The target is an ABM domain-containing protein from Verrucomicrobiota. The site in question was a mostly helical surface with a short stretch of loop, where leucines lay among polar and charged side chains.

Target sequence: MSQPAVSIHPYFKVHPGKLEAARALLPKFVEKTTSEPGCVFYEFTIHGDVVFCREAYTNAEGALAHLQNVGDILAEMLKLSDLIRLELHGPEQELEKLQGPLADLKPEWFVYETGLRK

The binder was a nanobody, starting from this sequence: QVQLVESGGGLVQAGGSLRLSCAASERAFGLYAMGWFRQAPGKEREFVAAISGSGSSTDYADSVKGRFTISRDNNKNTISLQMNSLKPEDTAVYYCAASLFNLGTRSAESVDHWGQGTQVTVSS

The predicted pose of the binder on its target:
Amino acid sequence: MSQPAVSIHPYFKVHPGKLEAARALLPKFVEKTTSEPGCVFYEFTIHGDVVFCREAYTNAEGALAHLQNVGDILAEMLKLSDLIRLELHGPEQELEKLQGPLADLKPEWFVYETGLRK
Amino acid sequence: QVQLVESGGGLVQAGGSLRLSCAASERAFGLYAMGWFRQAPGKEREFVAAISGSGSSTDYADSVKGRFTISRDNNKNTISLQMNSLKPEDTAVYYCAASLFNLGTRSAESVDHWGQGTQVTVSS
């Protein structure tokens, strides 16, 4: 039985005048992520000047591998935006593995309660 | 939760070489952009070199470009600074620095974690 995914939900508030540059990075994130066997889905959405990602990984190891894989592009994104909120969702056991490595990002942690997957 | 420990400093003649190392205690070391800063007596801490978390991108201060090389070994959680053609002006305390994801800033204010520093002294 597969466990619930570990999902990451970043909110990038793009600096004034930088939206087109930030949008140009999004396909590069997607291309880099294509090779990740632990990625379940990876989708950017935009609301005004906020860029958001709906992204999920099979486990904590997949989430960490993703962050390392896209780290250089993420550094470029952070020159163009501020990370104003970051949420990590998943089973308690998996989130515990992420608390040390991701502490500096000060994420909000949402422990899996219940759900449906078809 | 990153702890950084520098080593490899010392006294060296002008024109000589020295290799600094920095060991990190963080399991997710590859998520950190790493770098070196230095501080001479009476001066502010200044940028020397940086390397991205993957190691694919490097940056150097103009004063050391061509003479210094930064590298990393993510399996050993270490970074190194190879310093060649050393000059008396390179005399300083050298600090290892870590910043989560952030490669492009040369500002000390962007650094999340500092090492304790190691002294490099270059004599004539």

All structures and binding outcomes here were predicted by computer, and none was measured. Residues are numbered sequentially along each chain, without an antibody numbering scheme.

At the start, the nanobody's three binding loops divided up the site. CDR1 touched target Leu67, Gln68, Pro101 and Asp104, the CDR2 serines hydrogen-bonded to target Asp72, and CDR3 met target Leu74, Asp104 and Leu105. Each mutant was built on the running best and compared with it, and its mutations were carried forward only if it took over.

## Mutant 1: L103Q

L103Q in the binder's CDR3 was expected to lower affinity for the target. Leu103 had made no lasting contact, and the mutant could not be placed reliably, so the contacts did not explain the loss.

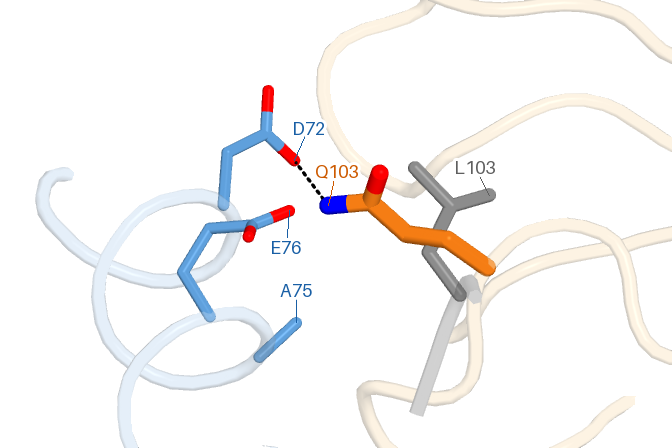
L103Q beside target Asp72, Ala75 and Glu76, with the old side chain gray, the new one orange and target residues blue. The close-ups each come from a single predicted structure, whose polar contacts are dashed; the text counts only contacts that most of the models share.

## Mutant 2: L31H and L103R

The L31H and L103R mutant showed much poorer predicted binding. In CDR1, Leu31 had rested against target Leu67 and Gln68, and no dependable pose emerged after the change. A polar histidine may have suited that spot badly, though the CDR3 mutation could share the blame.

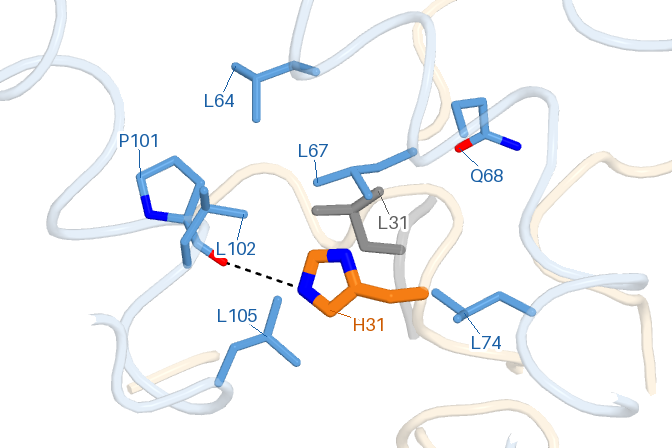
L31H among target residues including Leu64, Leu67, Gln68 and Leu74.

## Mutant 3: R27T

With R27T in CDR1, predicted affinity was roughly maintained, and the mutation was not kept. Arg27 had only grazed target Lys97, and threonine merely brushed target Gln68 and Pro101. Contacts elsewhere came and went, but this position seemed peripheral.

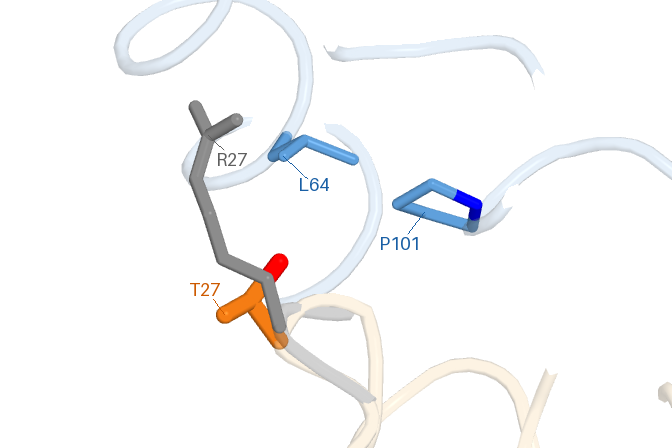
R27T near target Leu64 and Pro101, with the old binder laid onto the new pose.

## Mutant 4: R27I, N102E, T105E and D112H

The short version for R27I, N102E, T105E and D112H: likely better binding, and a new running best. In CDR3, Glu102 leaned on target Ala75, whereas asparagine had lacked a steady partner. His112 settled against target Asp104, replacing an aspartate that had put negative charges close together. Binder Phe101 also reached target Leu78.

Positions 27 and 105 held no firm contact before or after. Added packing and relief of repulsion were plausible reasons for the gain, but no single mutation could be credited.

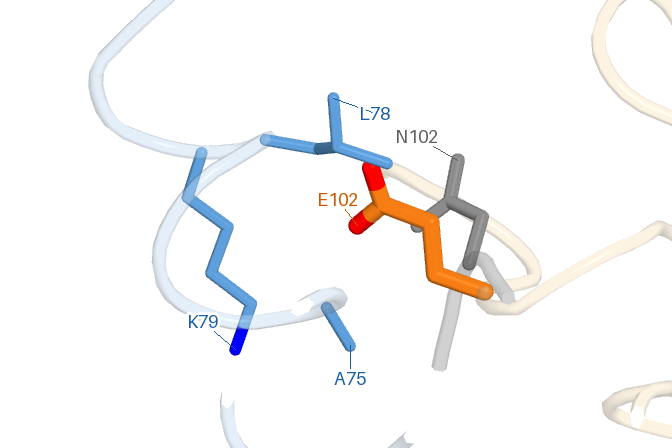
N102E beside target Ala75, Leu78 and Lys79.

## Mutant 5: L100Y

L100Y in CDR3 was expected to weaken binding. Leu100 had nestled against target Asp104 and Leu105, while the tyrosine mutant had no trustworthy placement. Its large, hydroxyl-tipped ring may have been too bulky for the space.

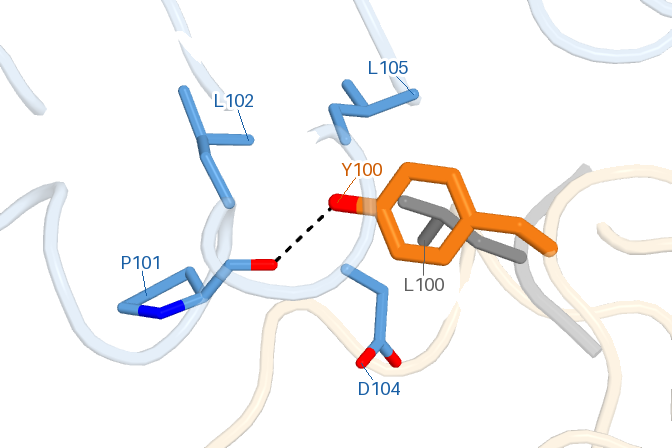
L100Y beside target Pro101, Leu102, Asp104 and Leu105.

## Mutant 6: Y32L and F101D

The Y32L and F101D mutant showed far poorer predicted binding and no reliable pose. Tyr32 in CDR1 had hydrogen-bonded to target Asp104, and Phe101 in CDR3 had sat among target Leu67, Leu74, Leu78 and Leu105. Burying a charge among leucines is costly, and leucine's side chain cannot hydrogen-bond, so both mutations probably hurt.

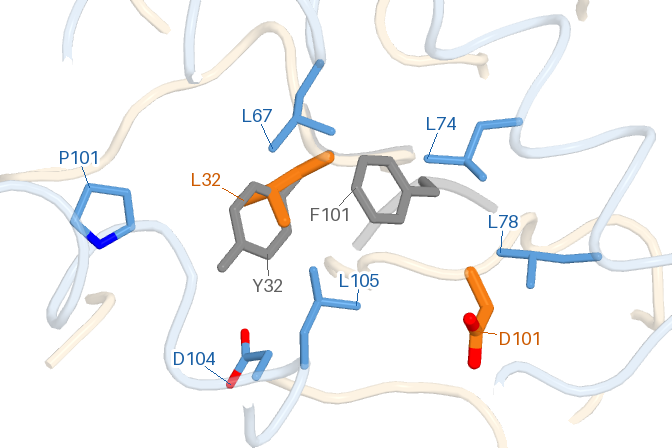
F101D and Y32L laid onto the earlier design's pose, near target residues including Leu67, Leu74, Leu78, Asp104 and Leu105.

## Mutant 7: Y32F

With Y32F, predicted affinity worsened. Phenylalanine still touched target Asp104 but lacked the hydroxyl that had bonded to it. Binder Leu31 also lost target Gln68, while binder Phe101 gained target Ala75. Since only the hydroxyl was removed, its hydrogen bond very likely mattered.

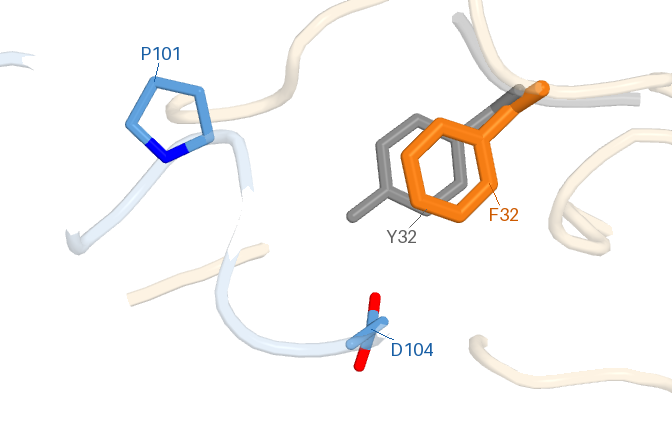
Y32F beside target Pro101 and Asp104.

## Mutant 8: F101P and E102R

The verdict on F101P and E102R: likely worse binding. Phe101 had covered the target's leucine cluster and Glu102 had touched target Ala75, but the mutant's position was uncertain. Proline removes the aromatic ring and constrains the backbone, a plausible cause that could not be separated from the arginine's effect.

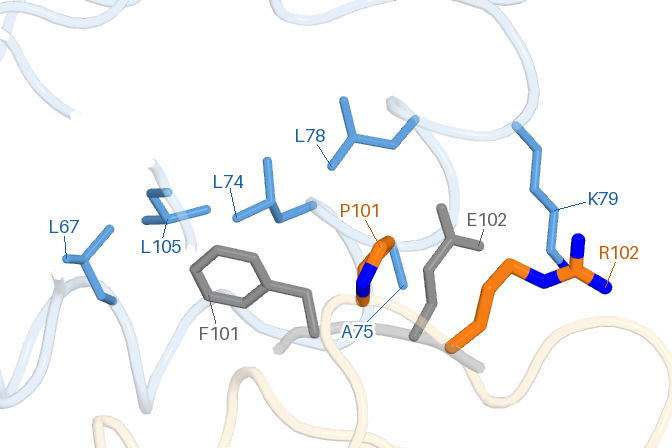
F101P and E102R beside target Leu67, Leu74, Ala75, Leu78, Lys79 and Leu105.

## Mutant 9: G53R and S56G

G53R and S56G in CDR2 were expected to reduce affinity. Gly53 had scarcely reached target Asp72, whereas arginine formed a salt bridge and a backbone hydrogen bond with it, and also packed against target Gly71 and bonded to its backbone.

However, Gly56 gave up the serine's hydrogen bond to Asp72, and binder Glu102 ended up near the similarly charged target Glu76. Those costs may have outweighed the new contacts.

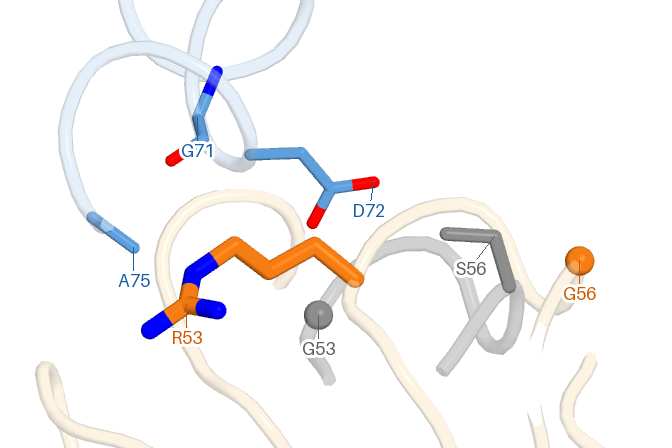
G53R and S56G beside target Gly71, Asp72 and Ala75.

## Mutant 10: E102N and H112D

The E102N and H112D mutant, which restored two starting residues, showed poorer predicted binding. Position 102 lost target Ala75 and only skimmed target Lys79, while position 112 let go of target Asp104. This suggested that at least one of these CDR3 positions had contributed to mutant 4's gain.

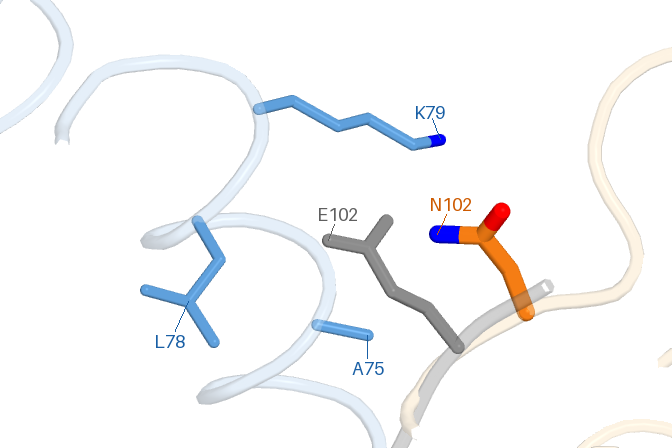
E102N beside target Ala75, Leu78 and Lys79.

## Mutant 11: G30D and E102Y

With G30D and E102Y, predicted affinity improved, and this became the running best. In CDR1, Asp30 hydrogen-bonded to target Gln68, which glycine had hardly reached. Tyr102 kept the glutamate's contact with target Ala75 and extended over Leu78 and Lys79, as a broad ring can along a helix.

Binder Tyr32 and Leu100 added packing on target Asp104 and Leu102 respectively, though binder Phe101 lost Leu78. Either mutation, or both, could have driven the gain.

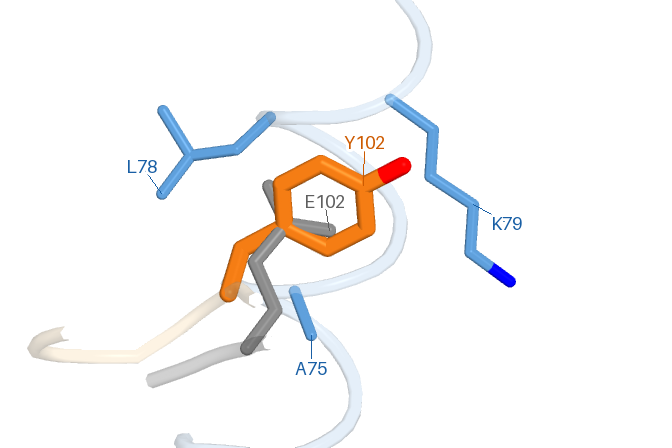
E102Y beside target Ala75, Leu78 and Lys79.

## Mutant 12: Y102R

The short version for Y102R: likely worse binding. Arginine covered the same target residues as tyrosine and added a hydrogen bond to the backbone of target Leu78. Binder Phe101 regained Leu78, but binder Leu100 lost target Leu102. A flexible, positive side chain beside target Lys79 may have been less favorable than a neutral ring.

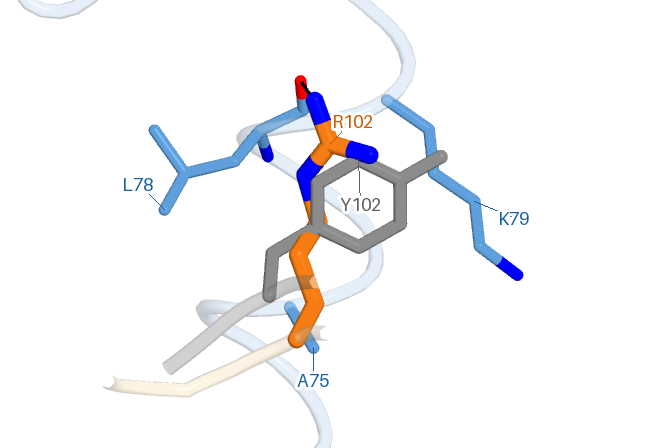
Y102R beside target Ala75, Leu78 and Lys79.

## Mutant 13: A28W, S54K, F101I and H112Y

Together, A28W, S54K, F101I and H112Y were expected to lower affinity sharply. In CDR1, Trp28 reached target Leu64, Gln68 and Pro101, where alanine had no longer held a steady contact. In CDR2, Lys54 spread over target Gln68, Asn69 and Asp72, bonding to Asp72 through its backbone instead of a serine hydroxyl. Tyr112 stayed against target Asp104 and bonded to its backbone.

Yet Ile101 lost target Leu67 and Leu74 while picking up Leu78, and binder Tyr32 lost its packing on Asp104. Thinner coverage of the leucines may have hurt, but the cause was not isolated.

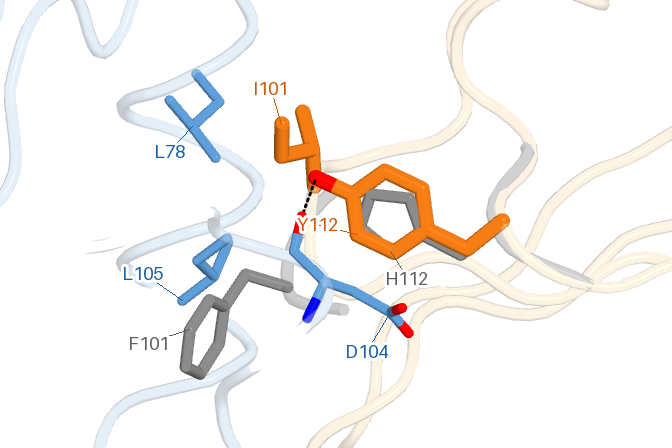
F101I and H112Y near target Leu78, Asp104 and Leu105, with the old binder laid onto the new pose.

## Mutant 14: S54H and H112R

The S54H and H112R mutant showed much poorer predicted binding. His54 traded the serine's bond to target Asp72 for packing and a backbone bond, and also bonded to the backbone of target Gln68. Arg112 lost the histidine's contact with target Asp104 and sat near the positive target Lys106. Binder Tyr32 again lost its packing. Charge repulsion and the missing serine were both plausible causes.

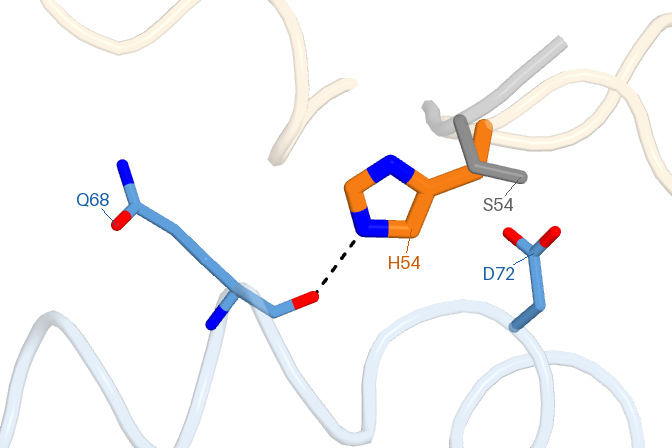
S54H beside target Gln68 and Asp72.

## Mutant 15: L100I

With L100I, predicted affinity improved, giving a new running best. Leucine had touched target Leu102, Asp104 and Leu105. Isoleucine kept only Leu105, but neighboring binder Phe101 regained target Leu78. Branching closer to the backbone may have seated CDR3 better, though the contacts alone did not settle it.

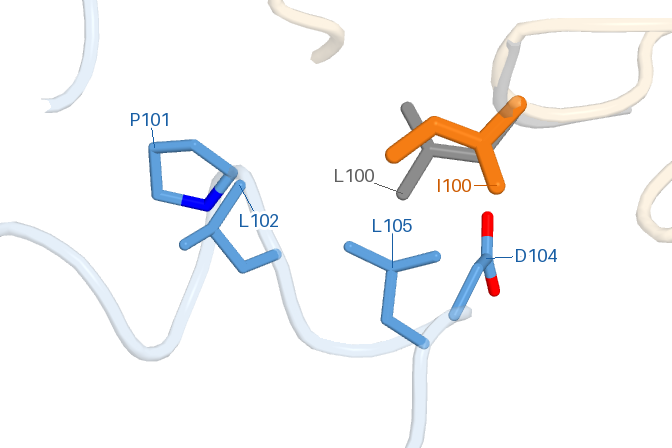
L100I beside target Pro101, Leu102, Asp104 and Leu105.

## Mutant 16: H112Y

The verdict on H112Y: likely worse binding. Both rings lay against target Asp104, so the contacts offered no clear explanation. The smaller histidine may simply have fitted better.

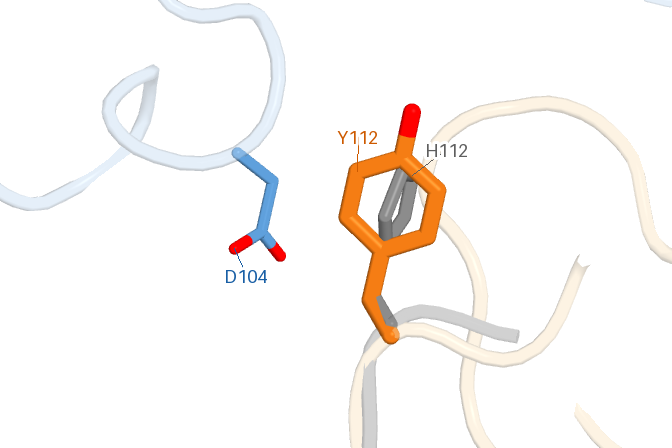
H112Y beside target Asp104.

## The overall best

Mutant 15 was the overall best, carrying R27I, G30D, L100I, N102Y, T105E and D112H. Its predicted binding was far better than the starting design's, with moderate confidence in the modelled interface.

Final sequence: QVQLVESGGGLVQAGGSLRLSCAASEIAFDLYAMGWFRQAPGKEREFVAAISGSGSSTDYADSVKGRFTISRDNNKNTISLQMNSLKPEDTAVYYCAASIFYLGERSAESVHHWGQGTQVTVSS

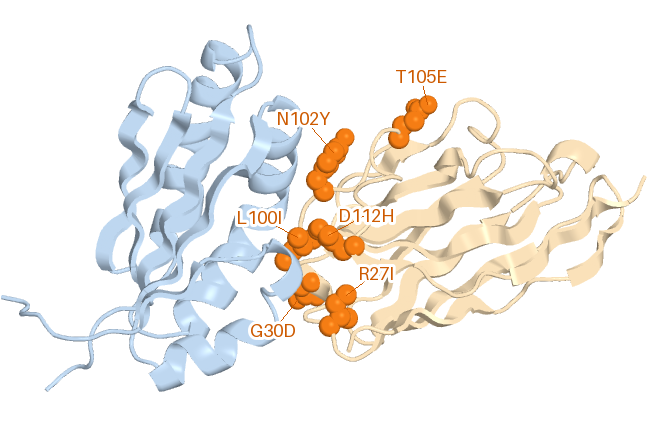
The final complex, with the target pale blue, the binder pale orange and side chains that differ from the start as orange spheres.

## What this target wants

The predictions favored a hydrophobic CDR3 core, with Phe101 on target Leu67, Leu74, Leu78 and Leu105, Ile100 alongside it, and Tyr102 across target Ala75, Leu78 and Lys79. Around that core they favored polar partners: binder Tyr32, His112 and His113 at target Asp104, and binder Ser54 and Ser56 at target Asp72. Binder Asp30 lay against target Gln68, though its own contribution was never isolated.

Single mutations argued against removing the binder's Tyr32 hydroxyl, and against tyrosine at 100 or 112, arginine at 102 or glutamine at 103. Combined mutations argued more tentatively against replacing Leu31, Phe101, Ser54 or Ser56, and against putting either charge at 112, near target Asp104 and Lys106. Extra contacts alone were a poor guide: the predictions favored well-covered leucines and intact hydrogen bonds to the target's aspartates.